Client: What is the target, and where does the binder sit?

Consultant: It is the conjugal transfer protein TraQ from Pseudomonadota, possibly just one domain of it. The site lies on its helices, and a three-helix minibinder is set against it. All structures and outcomes here are computed, with no experiment to confirm them.

Client: Here is the target: MDISAMLVNLARDAAAVMWLALWTMGELVGTLYCGNAVLRMSRAARLPGQPPVTMGELVPVMLVGGLMYNLSVFINATWNSMGTGTIAYGPVAYATGATFGRFADAINAVLTLASIAGGYFFFKGVILLKHSVADGQNPQGGEDIVWRALVHMIGGCMLVQIADMIERFRQTMHVVW

And here is the starting binder, our first reference: MSELRKKIRKKFVKIIIKALDDKYKKYKDDDYDDYYAYKKQKAALQALLNYDGENPSLFLFKKLLN

Predicted starting complex, target first:
Amino acid sequence: MDISAMLVNLARDAAAVMWLALWTMGELVGTLYCGNAVLRMSRAARLPGQPPVTMGELVPVMLVGGLMYNLSVFINATWNSMGTGTIAYGPVAYATGATFGRFADAINAVLTLASIAGGYFFFKGVILLKHSVADGQNPQGGEDIVWRALVHMIGGCMLVQIADMIERFRQTMHVVW
Amino acid sequence: MSELRKKIRKKFVKIIIKALDDKYKKYKDDDYDDYYAYKKQKAALQALLNYDGENPSLFLFKKLLN
Repeated sequence: MDISAMLVNLARDAAAVMWLALWTMGELVGTLYCGNAVLRMSRAARLPGQPPVTMGELVPVMLVGGLMYNLSVFINATWNSMGTGTIAYGPVAYATGATFGRFADAINAVLTLASIAGGYFFFKGVILLKHSVADGQNPQGGEDIVWRALVHMIGGCMLVQIADMIERFRQTMHVVW
Repeated sequence: MSELRKKIRKKFVKIIIKALDDKYKKYKDDDYDDYYAYKKQKAALQALLNYDGENPSLFLFKKLLN
């Protein structure tokens, strides 16, 4: 087995672990968001004299929690709403040996890591979205945190699809490679 | 459930507990509701560390509500 085949196999296995880790974290965080919202409703019902808990405080948190729980579906829905199709999570195979020679595997490994980083940025965007609907207060200002959440989510899903973004750039600029 | 998924889950549970502890230190005098939520979340996550069953998300959710 040559060194190139070993690197491709390692990159494939590492990508699978990294995507699994991201989905696992999303499930945990989403469950905590939904559970905490239910817990706050239950506590308010049991303690007289507590301020009432409004649906305006709880329903958005539960919605964000559910979307976080199904993070891979949420990222794909965001990408599909941009009219661009569906995401296949996994190793990127954009560069070919015919065009990039022996560097094709290294380029695809870098693109794969970039794709996973996109998933992470999307995940952070969902956290920011939860803060914007739950807290109403933040150090950077309320409308600013919503904008940051949208940028992370839109930019994140575009980065998940970095191979498609590079191909669109190539076609738009008429660059040959 | 693969052993890899269990290891990843346990690692993230510890990370989330650490984050909760850090947040509580910073805001422990703010609101009784925040302290109550912190205690429930931490206890449920600690119980999840020892859980070997088939549905960790349901287990965590049920623990939060107890």

Does p.Lys11Ile/p.Val13Ala strengthen binding?

Consultant: No, predicted binding stays about the same, so the reference stands. Binder position 11 has no consistent contact as either lysine or isoleucine. Val13, also on helix 1, rests against target Leu28, which alanine only grazes, so that contact seems dispensable.

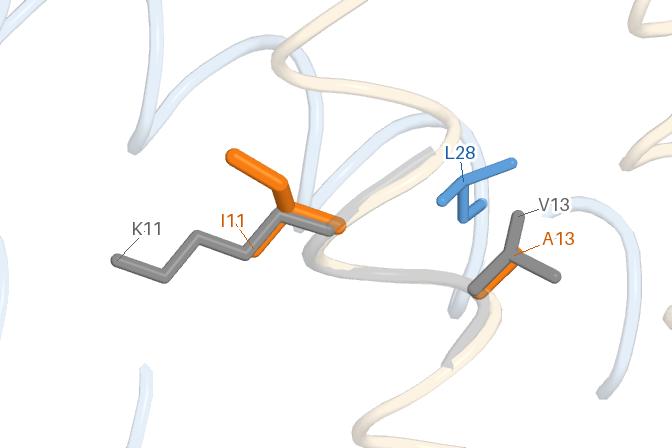
The substitutions p.Lys11Ile/p.Val13Ala near target Leu28, with old side chains gray, new ones orange and target residues blue. In every panel, a dashed line is a polar contact in that particular model; the text goes by what most predictions agree on, which may be fewer bonds.

Client: True or false: p.Asp33Glu changes binding very little.

Consultant: True, as modelled, and the reference stays. Asp33 on helix 2 forms a salt bridge with target Arg43. The longer glutamate keeps it and adds some packing there, suggesting that either acid will do.

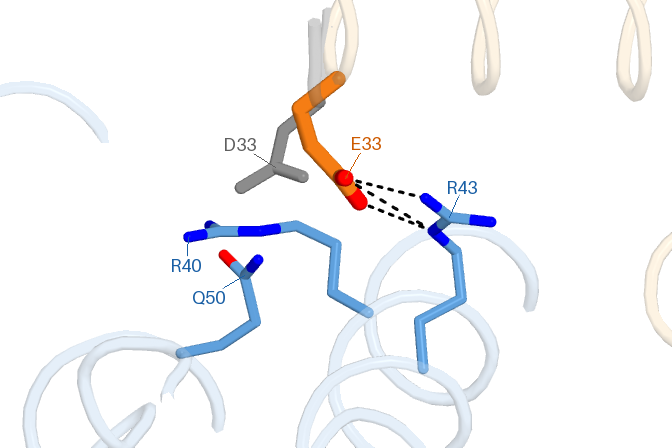
The substitution p.Asp33Glu with target Arg40, Arg43 and Gln50.

Client: Is binding diminished in the p.Leu45Ile/p.Leu65Met design?

Consultant: Yes, predicted binding is greatly diminished, so neither is kept. Position 45 on helix 2 still meets target Leu32, and Met65 on helix 3 adds target Gly35 to Val38 and Leu39. Elsewhere, binder Arg9 and Val13 leave target Leu28, and binder Ser57 loses its hydrogen bond to target Tyr69. The binder may sit differently, but the local contacts don't explain the drop.

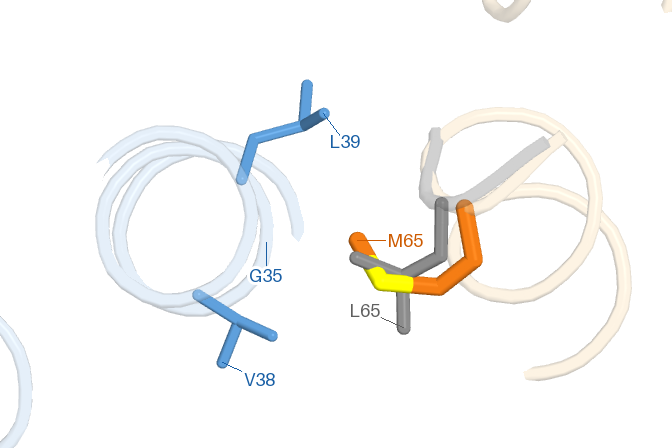
The substitution p.Leu65Met with target Gly35, Val38 and Leu39.

Client: I'm deciding whether to order p.Ser57Leu/p.Phe61Met. Is it better or worse than the reference?

Consultant: Neither; predicted binding is about the same, and the reference holds. On helix 3, Leu57 gives up serine's hydrogen bond to target Tyr69 but lies against that ring, Glu27 and Leu28. Met61 covers target Thr31, Cys34 and Gly35 as phenylalanine does, so an aromatic ring seems optional.

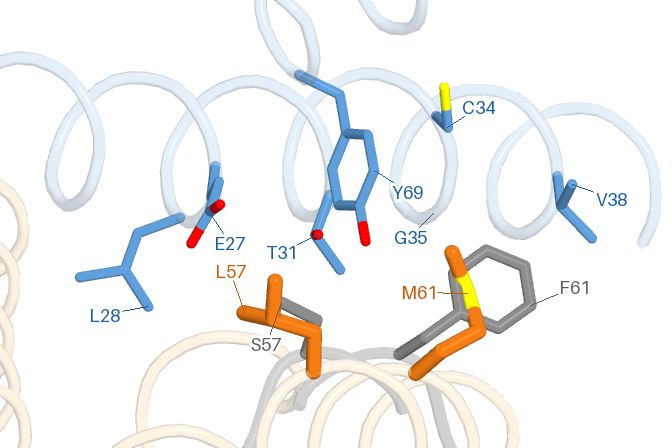
The substitutions p.Ser57Leu/p.Phe61Met with target Glu27, Leu28, Thr31, Cys34, Gly35 and Tyr69.

Client: Does p.Leu4Ile outperform the reference?

Consultant: No, they are predicted to perform alike, so Leu4 stays. Near the start of helix 1, it leans on target Leu20, which isoleucine hardly reaches. A close fit here appears to matter little.

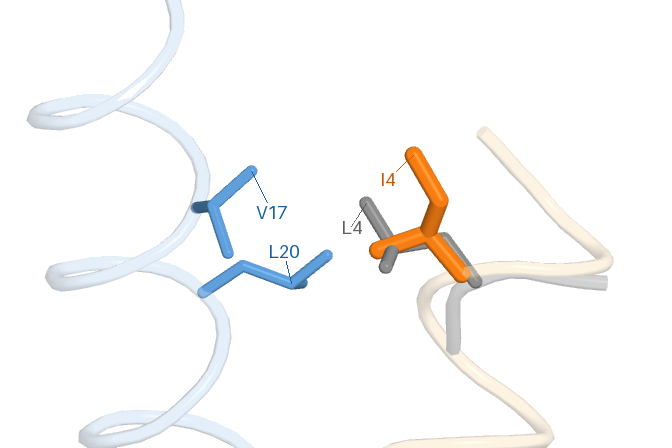
The substitution p.Leu4Ile with target Val17 and Leu20.

Client: What's the likely effect of p.Ile8Gln/p.Ile16Met/p.Ser57His?

Consultant: Likely a large loss in predicted binding, and the design is dropped. No reliable binding position emerges, so the new contacts are unknown. In the reference, Ile8 covers target Leu20, Ala21 and Thr24, Ile16 covers target Met25, Leu28 and Leu32, and Ser57 bonds to target Tyr69. Polar glutamine may suit that oily patch poorly, but any of the three could be responsible.

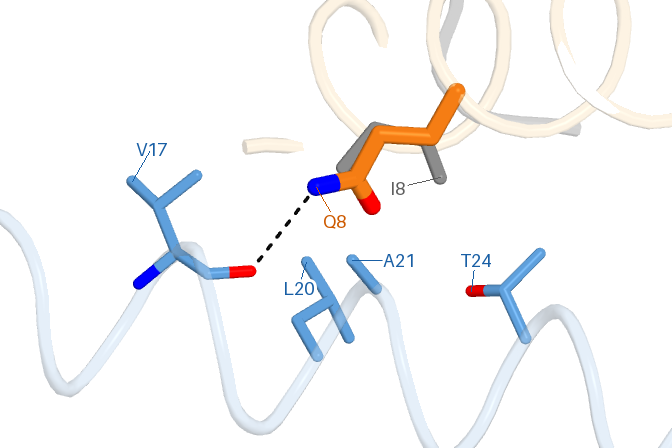
The substitution p.Ile8Gln with target Val17, Leu20, Ala21 and Thr24.

Client: Does p.Tyr32Asp/p.Leu64Gln/p.Leu65Ile strengthen binding?

Consultant: Yes, it strengthens predicted binding and becomes the reference. Gln64 keeps leucine's packing against target Leu32 and Gly35 and adds a hydrogen bond to the backbone of target Thr31. Ile65 retains target Val38 but releases Leu39. In the binder's loop, Asp32 largely gives up tyrosine's contact with target Arg43, while the backbone of binder Asp30 and Asp31 bonds to that arginine. The new hydrogen bonds may help, though no substitution can be credited alone.

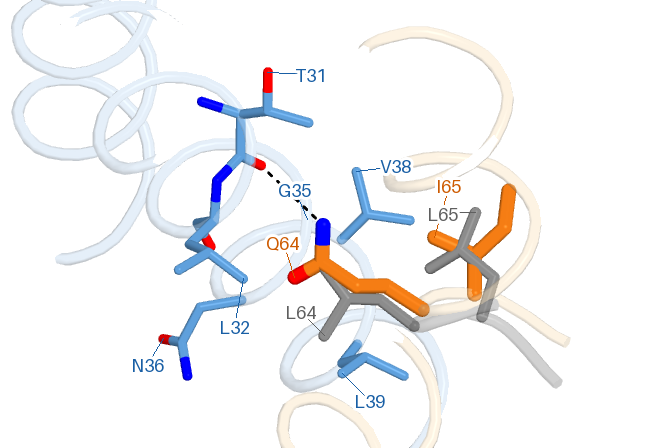
The substitutions p.Leu64Gln/p.Leu65Ile with target Thr31, Leu32, Gly35, Asn36, Val38 and Leu39.

Client: True or false: p.Arg5Glu/p.Ala37Asp changes binding very little.

Consultant: False; predicted binding improves, and both carry forward into the reference. Ala37 on helix 2 only brushes the target, whereas Asp37 meets target Asn36 and forms salt bridges with Arg40 and Arg43. Binder Asp34 also pairs with target Arg40, although the loop's backbone bonds to target Arg43 disappear. Position 5 touches target Leu20 either way. Charge pairing is a plausible cause, but Glu5 may contribute too.

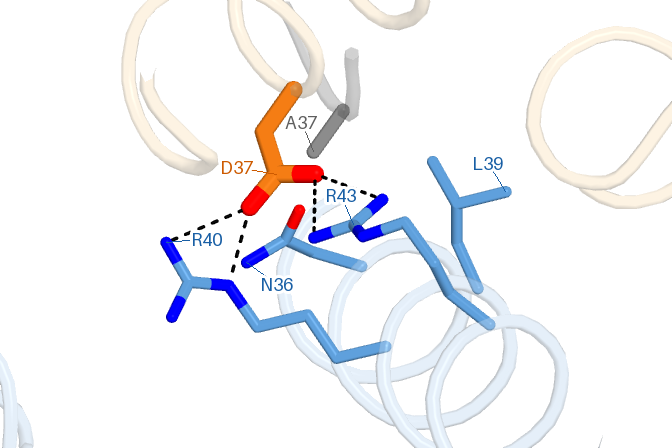
The substitution p.Ala37Asp with target Asn36, Leu39, Arg40 and Arg43.

Client: Is binding diminished with p.Val13Ala/p.Leu60Tyr/p.Phe61Ser?

Consultant: Yes, sharply in the prediction, which cannot place the binder with confidence. The reference stays. Its Leu60 sits against target Thr31 and Leu32, and its Phe61 against target Cys34, Gly35 and Val38. Alanine at 13 is tolerated in an earlier design, so suspicion falls on helix 3: tyrosine may crowd the surface, and serine may leave it uncovered.

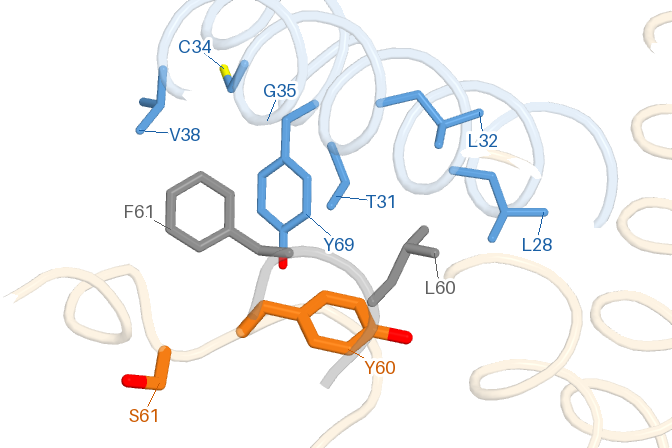
The substitutions p.Leu60Tyr/p.Phe61Ser laid onto the reference's pose, with target Leu28, Thr31, Leu32, Cys34, Gly35 and Val38.

Client: Suppose I order p.Leu4Gly/p.Gln41Phe. Is it better or worse?

Consultant: Worse; predicted binding drops steeply, so neither is kept. Gly4 loses target Leu20, and position 41 on helix 2 moves from target Leu32 to Asn36. The salt bridge between binder Asp34 and target Arg40 also goes. Glycine may loosen helix 1, or the bulky ring may disturb helix 2.

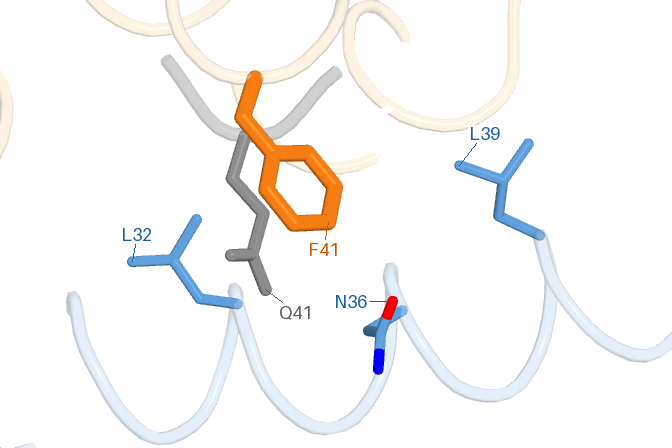
The substitution p.Gln41Phe with target Leu32, Asn36 and Leu39.

Client: Does p.Asp33Glu/p.Gln64Glu outperform the reference?

Consultant: No, they perform alike in the prediction, and the reference is unchanged. Glu33 again preserves the salt bridge to target Arg43. Glu64 packs like glutamine, while its backbone partner switches from target Leu32, the reference's current one, to Asn36. Either polar group seems acceptable there.

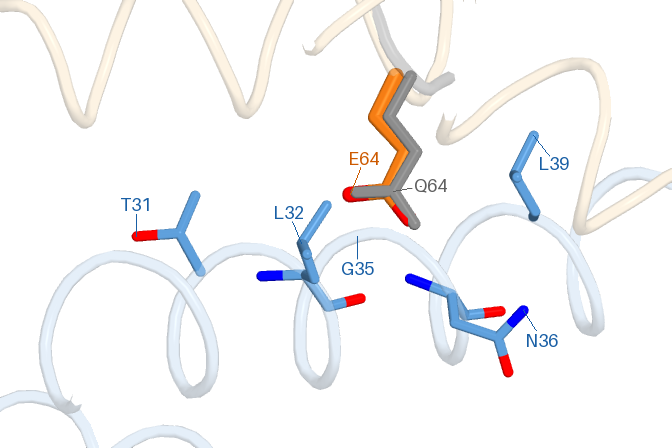
The substitution p.Gln64Glu with target Thr31, Leu32, Gly35, Asn36 and Leu39.

Client: What's the likely effect of p.Tyr36Lys/p.Phe61Arg/p.Ile65Ala?

Consultant: Likely a heavy loss in predicted binding, with no dependable arrangement of the complex, so we keep the reference. There, Tyr36 on helix 2 lies against target Leu39 and Arg43, while Phe61 and Ile65 cover target Gly35 and Val38. Lysine could repel target Arg43, arginine brings charge to a nonpolar patch, and alanine offers less cover. Their effects can't be separated.

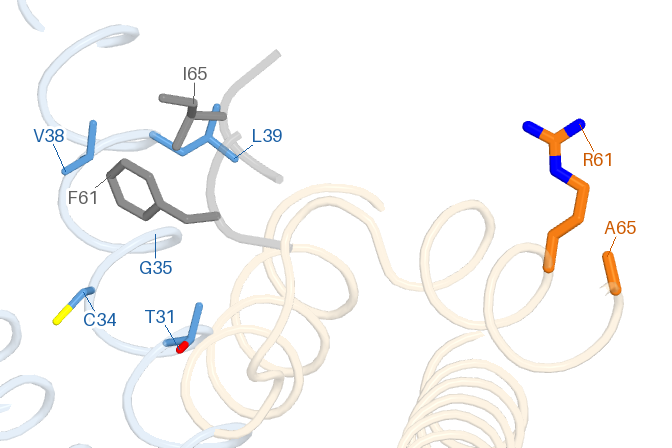
The substitutions p.Phe61Arg/p.Ile65Ala laid onto the reference's pose, with target Thr31, Cys34, Gly35, Val38 and Leu39.

Client: Does p.Tyr36Phe/p.Leu48Glu/p.Leu60Val strengthen binding?

Consultant: No, predicted binding gets much weaker, the binder's placement is uncertain, and the design is set aside. Phe36 removes only a hydroxyl from the ring beside target Leu39 and Arg43. Leu48 on helix 2 scarcely reaches target Leu28, so a charge there might instead upset the binder's own packing. Val60 may be too short for target Thr31 and Leu32. None is tested alone.

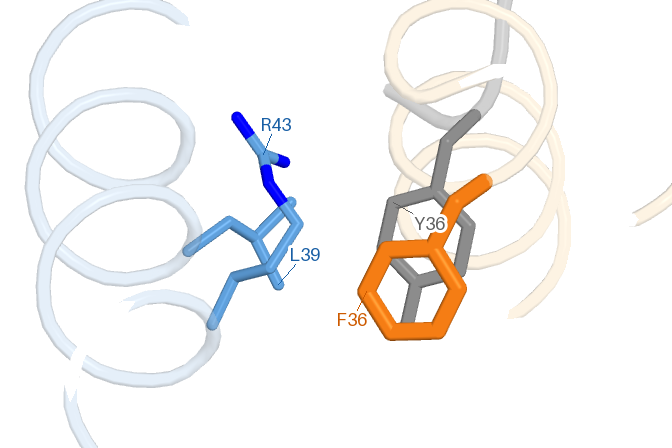
The substitution p.Tyr36Phe with target Leu39 and Arg43.

Client: True or false: p.Glu5Trp/p.Ile16Val/p.Leu60Met changes binding very little.

Consultant: False; predicted binding deteriorates badly, and the reference holds. Trp5 adds target Thr24 to Leu20, and Met60 adds target Leu28 to Thr31 and Leu32. But Val16 loses isoleucine's hold on target Met25 and Leu28 and only skims Leu32, while binder Leu4 and Ile8 leave target Leu20. Helix 1 seems less well seated, perhaps through tryptophan's bulk or valine's shorter reach.

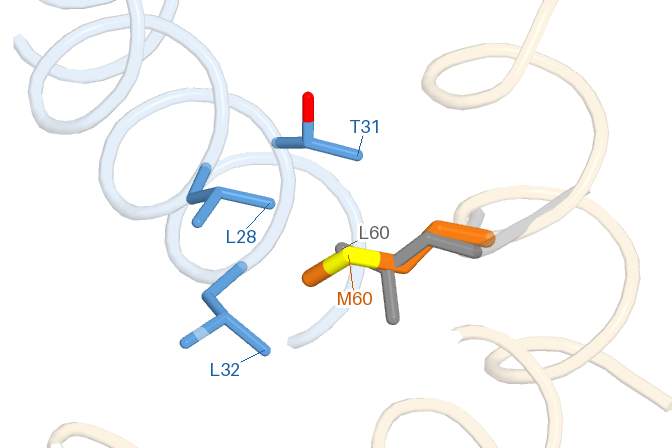
The substitution p.Leu60Met with target Leu28, Thr31 and Leu32.

Client: Is binding diminished in the p.Leu4Arg/p.Asp37Asn design?

Consultant: Yes, predicted binding is much diminished, so neither is adopted. Neutral Asn37 hydrogen-bonds to target Asn36 but loses the salt bridges to Arg40 and Arg43. Arg4 moves from target Leu20 to Val17, and binder Arg9 and Val13 lose target Leu28. This fits a role for the charge at 37, although the changes along helix 1 could matter as well.

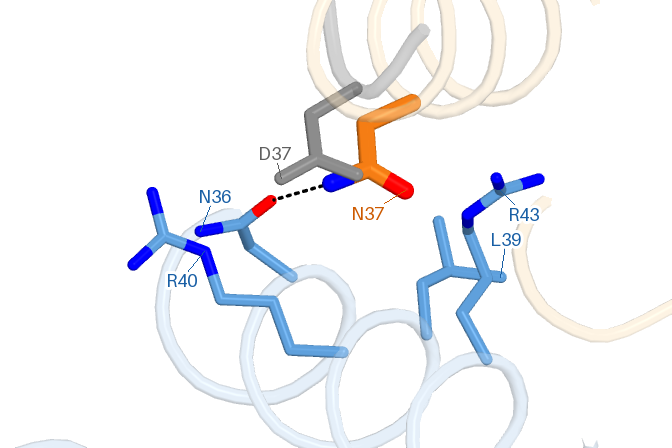
The substitution p.Asp37Asn with target Asn36, Leu39, Arg40 and Arg43.

Client: If I order p.Phe12Asn, is it better or worse than the reference?

Consultant: Better; predicted binding improves, and it becomes the reference. Phe12 on helix 1 rests on target Ala21 and Met25. Asparagine still touches Met25 and hydrogen-bonds to target Thr24 and the backbone of Ala21. Binder Ile15 now reaches target Met25, and binder Leu60 reaches target Leu28. This substitution stands alone, so it earns the credit, probably by supplying polar partners and letting the helices settle closer.

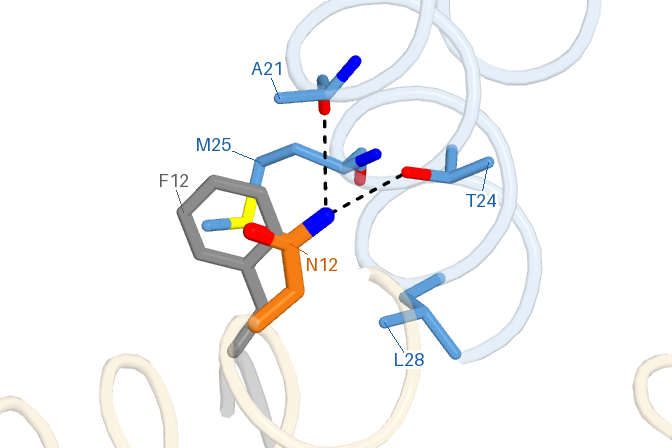
The substitution p.Phe12Asn with target Ala21, Thr24, Met25 and Leu28.

Client: Which design is best overall?

Consultant: That one, carrying p.Arg5Glu/p.Phe12Asn/p.Tyr32Asp/p.Ala37Asp/p.Leu64Gln/p.Leu65Ile. It is predicted to bind far better than the start, with a confidently modelled interface. Its sequence is: MSELEKKIRKKNVKIIIKALDDKYKKYKDDDDDDYYDYKKQKAALQALLNYDGENPSLFLFKKQIN

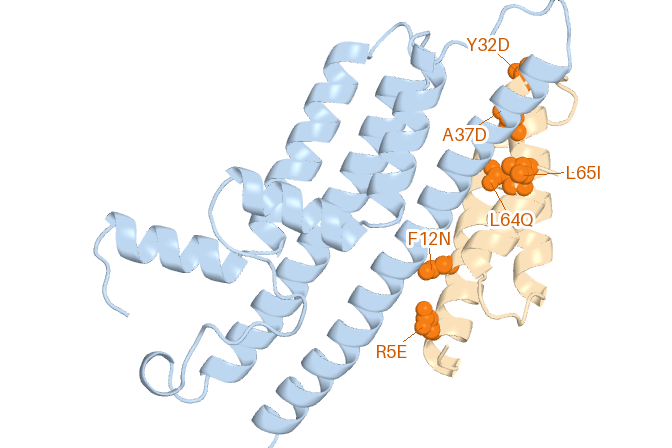
The whole final complex, with the target pale blue, the binder pale orange and side chains that differ from the start as orange spheres.

Client: So what does this target want from a binder?

Consultant: The predictions favor nonpolar cover along the target's helix from Leu20 to Leu39, supplied by binder Ile8, Ile16, Tyr36, Leu45, Leu60, Phe61 and Ile65. Within that cover, they favor well-placed hydrogen bonds: Asn12 to target Ala21 and Thr24, and glutamine or glutamate at 64 to the target's backbone. Opposite target Arg40 and Arg43, they favor acids at binder positions 33, 34 and 37.

There appears to be latitude at binder positions 11, 13 and 57, and for methionine at 61. The predictions disfavor designs that shrink or add polarity at 8, 16, 60 or 61, put glycine or arginine at 4, add bulk at 5 or 41, or remove the charge at 37. Those warnings all come from combined substitutions, so each is tentative for any single position.